# Editing an antibody Fv against an archaeal DUF2087 domain-containing protein

The binder, an antibody Fv, covers a largely helical surface of this archaeal DUF2087 domain-containing protein. The site takes in two helices near the N-terminus, the acidic loop between them, and the C-terminal end of the sequence shown.

Target sequence: MSRLKGLWTILGDIDDPGEREELALVATAIQVHFPDGAVRERSVVEFMAIRFRWPASRTRRRLDALVSLGVLRCTRDLADNWTKVFQVVDRPHVPAAAAVELGA

Starting design: VH: QVQLVQSGAEVKKPGSSVKVSCKASGGTFSSSGISWVRQAPGQGLEYLGWINAYKGTAKYNEKFKGRVTITADKSTSTAYMELSSLRSEDTAVYYCARRGGRRGGGGAMAYWGQGTMVTVSS VL: DVVMTQSPLSLPVTLGQPASISCRSSQSLELLLLPPMLYWFQQRPGQSPRRLIYKTSNRASGVPDRFSGSGSGTDFTLKISRVEAEDVGVYYCMQDWFSNRTFGQGTKLEIK

Modelled complex:
């Protein structure tokens, strides 16, 4: 409940409907289709390319935006050539740096 | 308290342009979304477009693409909407509206300007 | 574009009685992680529009609790539990899920 409510609050406050839709699609894809832990960047890129025909750069930009908004956590796997790994945050809240953009 | 004050009424000839201003006071202008909506006499509301005043990025209703330009000036807390190649059917009251602050629940068009009547007549 | 269709377009109501306005979208306004992005605005005669309801069911600041919004998918409703004289005006729904925000045609509420 707190993860979904946090995501709902953050994503629902994004003013640009097109950006909001795209961010929600990426967050939903990770939440629903990769639920058991961290997911590699390439896996998300491939999923969005197959399901929605997104270019890789678009998916990467949206992943970075979701990290900035506090929806995702991004780490790097040292054992796998520092590959980016994403995970939905259990209790998302907007970091102070991002709050200015959302109109706090 | 957020207030939006718009420029005064204008009478324009067909083919000309109009630029309506919307000055925001109270609250944070640079992190707000400003939408523009018009209403022809006796008619409903029609969305023109929107600007992210922080980033300066604007998006438009495709119906008006190429004729509408929306800008913002952070230093004066003022948003602008310019409509070019005016026609008689552009006669309307033009409104600006600002999104709600995140602490107030957010969402679009929480605060509205008083409206600017633009009359297009030959 | 998403078409928003309001019903009725004209709504005569007796003071103190309930009123209900329907808004239907041509496409669903829901995603799993977002509330339906459906808004209601009130425009009293001679005034600017005023936001009544945002994100389907949230009352805007200063809006009396006799106003309520509900709905999901494509079907949304604004209810006024007991109509007062100050409620006269035109009511608009608006969708804010897609990039091109669209309004319903408006419902004119009048006192009989």
């Amino acid at each position: 409940m707190s993860r979904l409510k946090g995501l709902w609050t953050i994503l629902g406050d994004i003013d640009d409907p097109g950006e909001r839709e795209e961010l929600a699609l990426v967050a939903t894809a990770i939440q629903v289709h990769f639920p058991d832990g961290a997911v590699r960047e390439r896996s998300v890129v491939e999923f969005m390319a197959i399901r929605f025909r997104w270019p890789a750069s678009r998916t990467r930009r949206r992943l970075d935006a979701l990290v900035s908004l506090g929806v995702l956590r991004c780490t790097r796997d040292l054992a796998d050539n520092w590959t980016k790994v994403f995970q939905v945050v259990d209790r998302p809240h907007v970091p102070a740096a991002a709050a200015v953009e959302l109109g706090a | 308290q957020v207030q939006l004050v718009q420029s005064g009424a204008e009478v324009k000839k067909p083919g000309s342009s109009v630029k309506v201003s919307c000055k925001a006071s109270g609250g944070t202008f640079s992190s707000s979304g400003i939408s523009w909506v018009r209403q022809a006499p006796g008619q409903g509301l029609e969305y023109l477009g929107w600007i992210n005043a922080y980033k300066g990025t604007a998006k438009y209703n495709e119906k008006f693409k190429g004729r509408v330009t929306i800008t913002a000036d952070k230093s004066t807390s003022t948003a602008y909407m310019e409509l070019s190649s005016l026609r008689s059917e552009d006669t309307a009251v033009y409104y600006c509206a600002r999104r709600g602050g995140r602490r107030g629940g957010g969402g679009a068009m929480a605060y509205w300007g008083q409206g600017t009547m633009v009359t297009v007549s030959s | 574009d998403v078409v928003m269709t309001q019903s009725p377009l004209s709504l005569p109501v007796t003071l103190g009685q309930p009123a209900s306005i329907s808004c239907r979208s041509s496409q669903s306004l829901e995603l799993l992680l977002l509330p339906p992005m459906l808004y209601w605005f009130q425009q009293r005669p001679g005034q600017s529009p005023r936001r009544l309801i945002y994100k389907t069911s949230n009352r805007a600041s200063g809006v009396p609790d006799r106003f309520s919004g509900s709905g999901s998918g494509t079907d949304f409703t604004l209810k006024i539990s007991r109509v007062e004289a100050e409620d006269v005006g035109v009511y608009y729904c608006m969708q804010d899920w897609f990039s091109n925000r669209t309004f319903g045609q408006g419902t004119k509420l009048e006192i009989k």

Numbering is sequential along each chain. Binder residues are marked HC (heavy chain) or LC (light chain), and unmarked residues belong to the target. At the start, the leucine-rich CDR-L1 lies against Trp8, Leu11, Ala24 and Thr28. Both chains meet the charged stretch from Asp13 to Glu21, and the heavy chain also covers Val100 through Ala104. Every structure and effect here is a computed prediction, with nothing measured in the lab.

1. With LC M37P, predicted affinity falls relative to the starting design. LC Met37, in CDR-L1, rests against Arg20, whereas the proline variant cannot be placed reliably on the target. Proline has less reach and restricts the backbone, and either could be the cause.

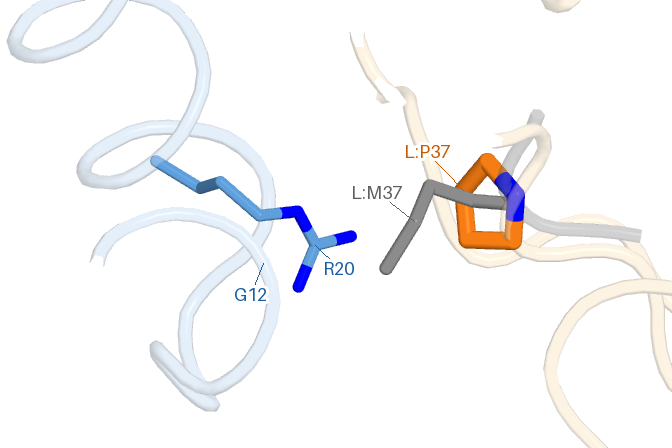
LC M37P is shown with target Gly12 and Arg20, with the old side chain gray, the new one orange and target residues blue. Only one of the repeated predictions is pictured each time, with dashes for its possible hydrogen bonds; the text follows the consensus of the predictions, so the two can differ.

2. LC W97S leaves predicted affinity about the same and is not kept. The CDR-L3 tryptophan lies against Glu21, while the serine only grazes Pro17 and Arg20. Elsewhere, LC Leu32 picks up Ala24 and Leu25 as LC Leu33 loses Leu11 and Ala27. The large ring seems dispensable.

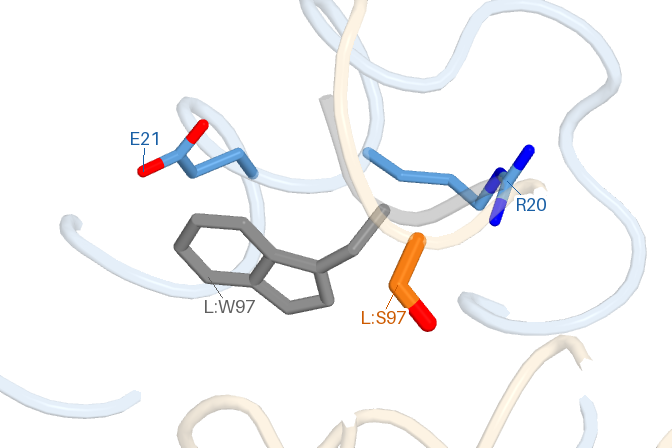
LC W97S is shown with target Arg20 and Glu21.

3. HC K55D + HC G105F is predicted to weaken binding. HC Lys55, in CDR-H2, forms a salt bridge with Glu101, and HC Gly105, in CDR-H3, just brushes Asp13. The variant's contacts are uncertain. An aspartate facing Glu101 should be repelled, but the phenylalanine could also crowd or reshape its loop, so neither edit can be singled out.

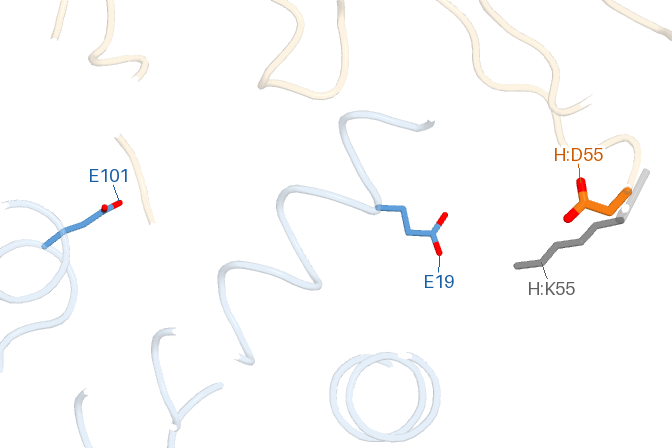
HC K55D is shown with target Glu19 and Glu101.

4. HC K55R + LC M37Q makes little difference to predicted affinity, and the starting design stays. HC Arg55 keeps the Glu101 salt bridge and adds one to Glu19. LC Gln37 lies against Arg20 as the methionine does, while LC Leu33 loses Leu11. Preserving the charge at one position and a long, flexible side chain at the other appears to be tolerated.

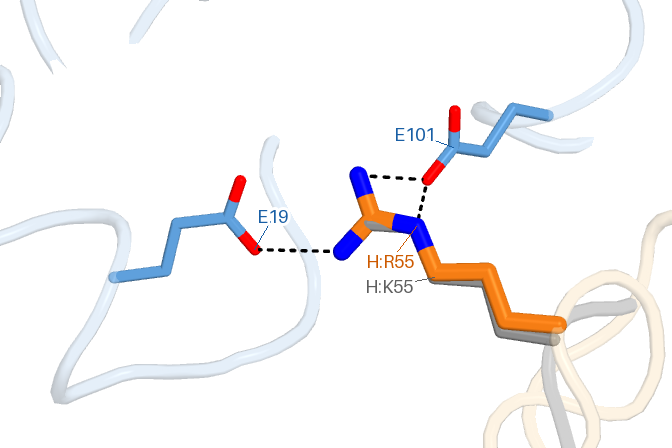
HC K55R is shown with target Glu19 and Glu101.

5. For LC L34D + LC R101Q, predicted affinity falls sharply. LC Leu34, in CDR-L1, sits among Leu11, Arg20 and Ala24, with its backbone hydrogen-bonded to Trp8. LC Arg101, in CDR-L3, forms a salt bridge with Asp15, hydrogen-bonds to its backbone and leans on Pro17. No dependable binding mode emerges for the variant. It puts a charge into a largely nonpolar patch and removes one from beside the acidic loop, and either could be costly.

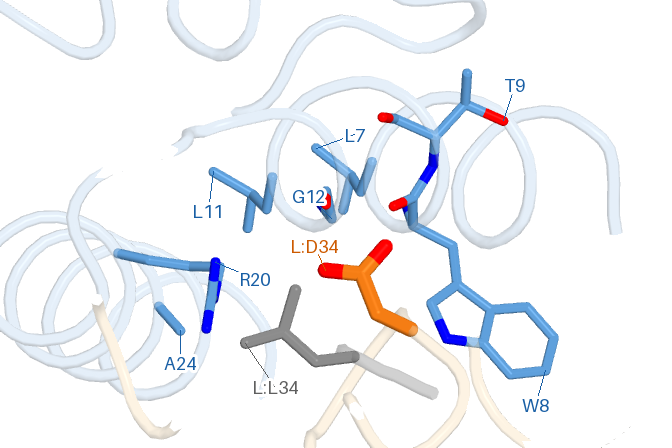
LC L34D is overlaid on the earlier design's pose, with target residues including Trp8, Leu11, Arg20 and Ala24.

6. LC D96L + LC S99G, both in CDR-L3, is predicted to weaken binding greatly. LC Asp96 holds Arg20 through a salt bridge and a backbone hydrogen bond, whereas LC Ser99 only skims Pro17 and Gly18. The new contacts cannot be assigned. Leucine cannot pair with the arginine's charge, which is a plausible cause, though the glycine may also loosen the loop.

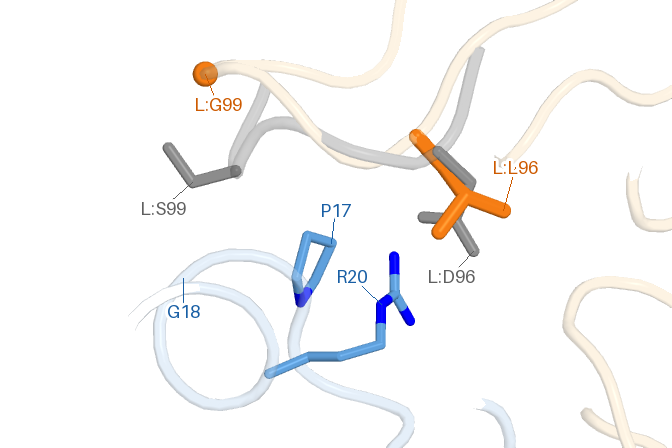
LC D96L + LC S99G is overlaid on the earlier design's pose, with target Pro17, Gly18 and Arg20.

7. With LC L33W, predicted affinity falls. LC Leu33, in CDR-L1, fits against Leu7, Leu11, Ala27 and Thr28, spanning both helices. Where the tryptophan variant sits is uncertain, but its rigid ring may be too bulky for this spot, even though it is hydrophobic.

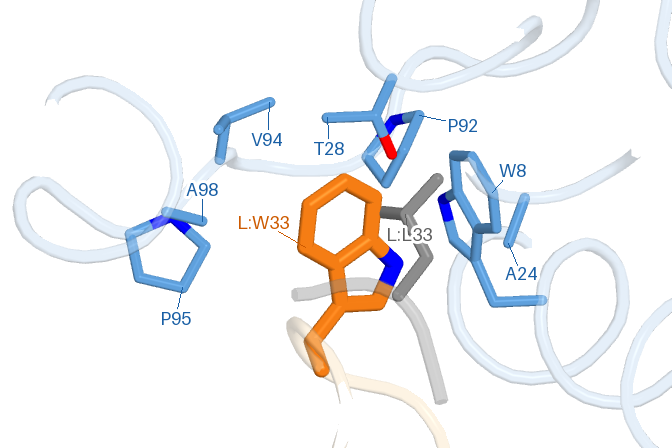
LC L33W is shown with target residues including Trp8, Ala24, Thr28 and Val94.

8. With HC A108L + LC L33G, predicted affinity rises, and this becomes the best design so far. HC Ala108, in CDR-H3, has no consistent target contact, but the leucine reaches Asp15. LC Gly33 gives up the old leucine's packing and only grazes Trp8, while neighbouring LC Leu32 gains Trp8, Ala24 and Leu25. Asp15 loses its hydrogen bond from HC Trp50 and its salt bridge with LC Arg101, and LC Pro35 leaves Trp8. The gain could come from the added heavy-chain packing, a resettled CDR-L1, or both.

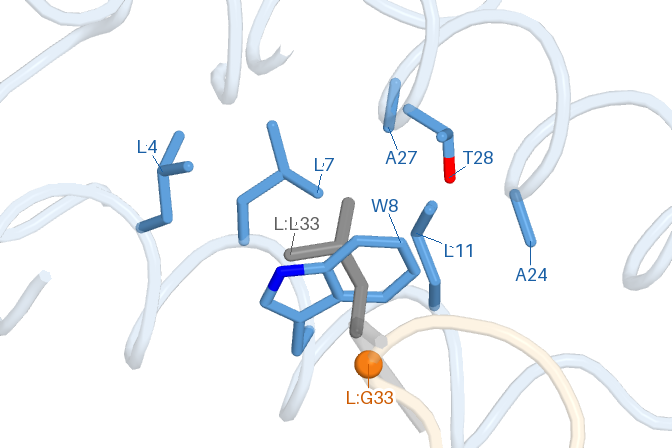
LC L33G is shown with target residues including Leu7, Trp8, Leu11, Ala27 and Thr28.

9. LC R101E, made on that new design, causes a steep fall in predicted affinity. Even without its salt bridge, LC Arg101 hydrogen-bonds to the Asp15 backbone and rests on Pro17. The variant has no reliable placement, but glutamate cannot donate that bond and would bring negative charge toward Asp15 and Asp16. This suggests that losing the arginine may have mattered in variant 5 too.

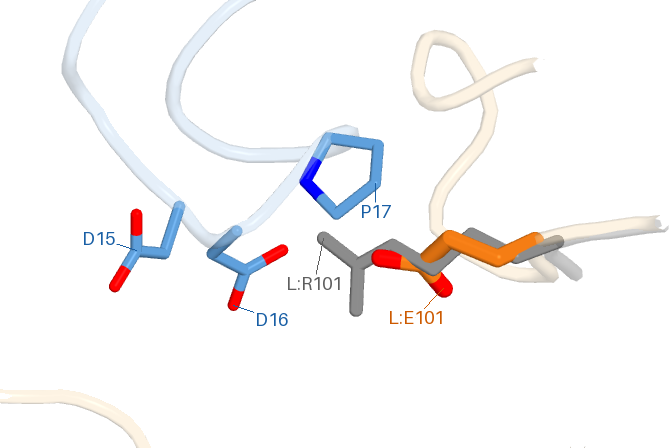
LC R101E is overlaid on the earlier design's pose, with target Asp15, Asp16 and Pro17.

10. HC K55R, now on its own, leaves predicted affinity essentially unchanged and is not carried forward. In the best design so far, HC Lys55 already pairs with both Glu19 and Glu101, and arginine does the same. HC Arg99 loses its packing against Leu102. Either basic side chain seems to serve.

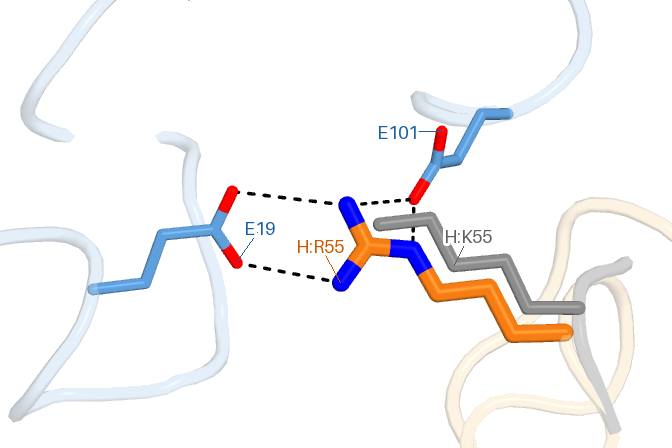
HC K55R is shown beside target Glu19 and Glu101.

11. HC G33S is predicted to strengthen binding and is kept. The CDR-H1 glycine hardly reaches Asp15, whereas the serine sits against it and forms a hydrogen bond. A small hydroxyl donor suits a carboxylate at close range, which probably explains the gain. It comes despite the loss of the salt bridge from HC Lys55 to Glu19 and of the packing of HC Arg99 against Leu102.

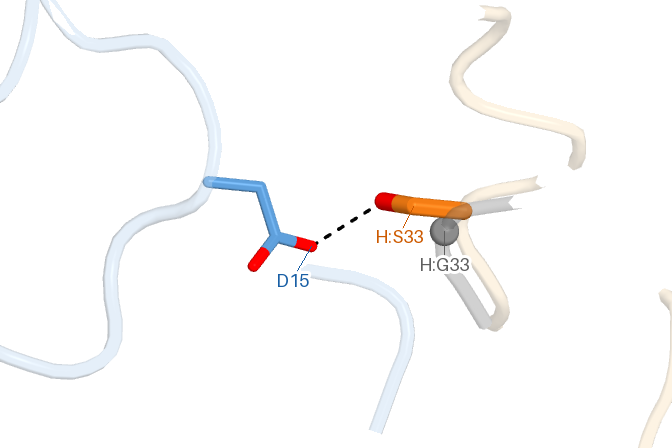
HC G33S is shown with target Asp15.

12. With HC S31N + LC D96F, predicted affinity falls far below that of the best design so far. HC Ser31, in CDR-H1, nestles against Val100 and Gly103 and shares a backbone hydrogen bond with the latter, while LC Asp96 still pairs with Arg20. The variant's interface is unresolved. As in variant 6, a large loss accompanies removal of the aspartate, which points to its salt bridge, although neither variant isolates it.

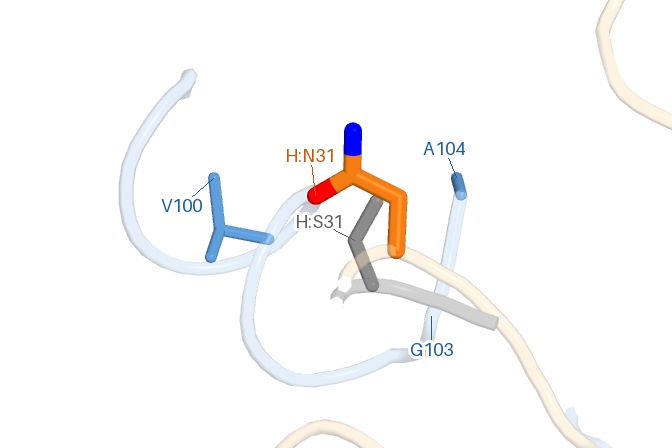
HC S31N is overlaid on the earlier design's pose, with target Val100, Gly103 and Ala104.

13. LC L34Y is predicted to weaken binding. The leucine contacts Trp8, Leu11, Arg20 and Ala24. Tyrosine keeps Trp8 and Ala24 but trades Leu11 and Arg20 for Leu4 and a hydrogen bond to Thr28. Trp8 now meets LC Pro35, LC Met37 and LC Trp97 and loses LC Leu32, while HC Ser31 loses its packing with Val100. The larger ring appears to rearrange the patch, and the new contacts seem not to make up for the leucine's fit.

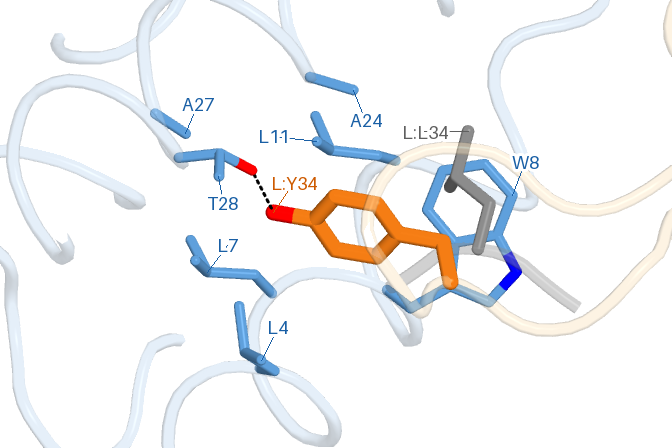
LC L34Y is shown with target residues including Leu4, Trp8, Leu11, Ala24 and Thr28.

14. With LC W97R, predicted affinity rises, and the edit is carried forward. By this stage the tryptophan only brushes Pro17 and Arg20, and the arginine touches these and Glu21 just as lightly. Packing is lost between HC Ser31 and Gly103, HC Arg102 and Ala104, and LC Leu34 and Ala24. The contacts do not explain the gain. Since serine made no difference here, longer-range attraction to the acidic surface is one possibility.

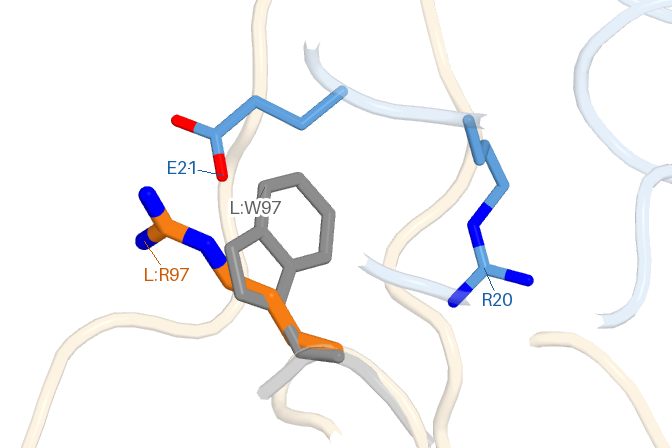
LC W97R is shown with target Arg20 and Glu21.

15. LC G33A has no appreciable effect on predicted affinity, so the glycine stays. Alanine turns a glancing contact with Trp8 into proper packing, and HC Ser31 again lies against Gly103. There seems to be room for a methyl group, but little to gain from it.

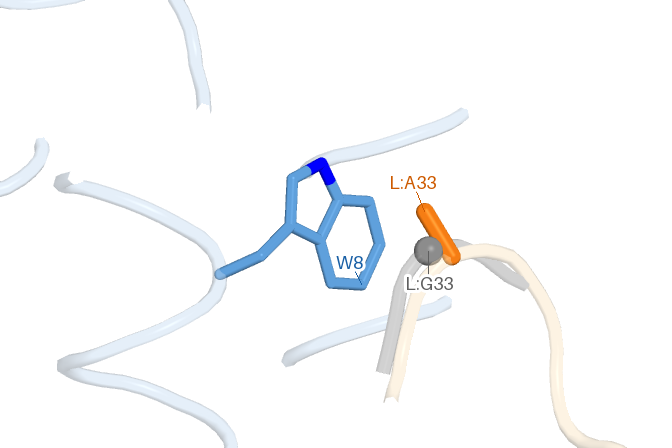
LC G33A is shown with target Trp8.

The best design overall is variant 14, which carries HC G33S + HC A108L + LC L33G + LC W97R. Its interface is modelled with confidence, and its predicted affinity is far above that of the start.

Final design: VH: QVQLVQSGAEVKKPGSSVKVSCKASGGTFSSSSISWVRQAPGQGLEYLGWINAYKGTAKYNEKFKGRVTITADKSTSTAYMELSSLRSEDTAVYYCARRGGRRGGGGLMAYWGQGTMVTVSS VL: DVVMTQSPLSLPVTLGQPASISCRSSQSLELLGLPPMLYWFQQRPGQSPRRLIYKTSNRASGVPDRFSGSGSGTDFTLKISRVEAEDVGVYYCMQDRFSNRTFGQGTKLEIK

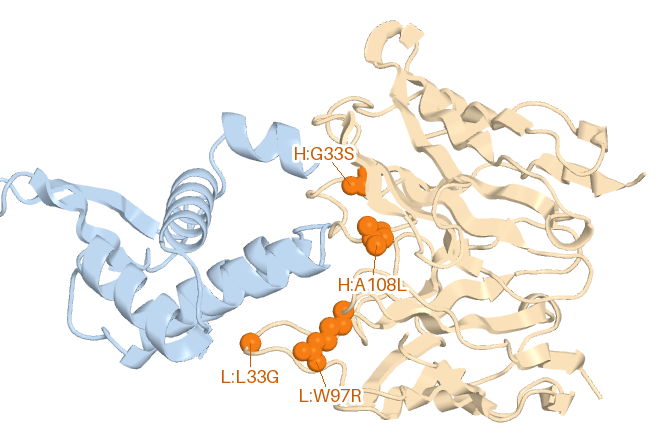
The whole final complex is shown with the target pale blue, the binder pale orange and the side chains that differ from the start as orange spheres.

The predictions favor a binder that surrounds the target's acidic loop with positive charges and hydrogen-bond donors. Asp15 is central, met by HC Ser33, HC Arg99 and LC Arg101, with HC Trp50 and HC Leu108 packed against it. Single edits support the small donor at HC 33 and the arginine at LC 101, while HC Leu108 was only tried in a pair. Arginine is also favored at LC 97, and either lysine or arginine suits HC 55, opposite Glu101. Arg20 is the exception to this charge pattern and appears to need the acid at LC 96. Salt bridges from LC Lys55 to Asp13 and HC Lys59 to Asp16 persist, though neither position was tested.

On the helices, the predictions favor moderately sized nonpolar side chains: leucines at LC 32 and LC 34 do the packing, with glycine or alanine between them and a long, flexible residue at LC 37. They argue against large aromatics at LC 33 or LC 34, proline at LC 37, hydrophobic replacements for LC Asp96, and new negative charges facing the target's acidic residues.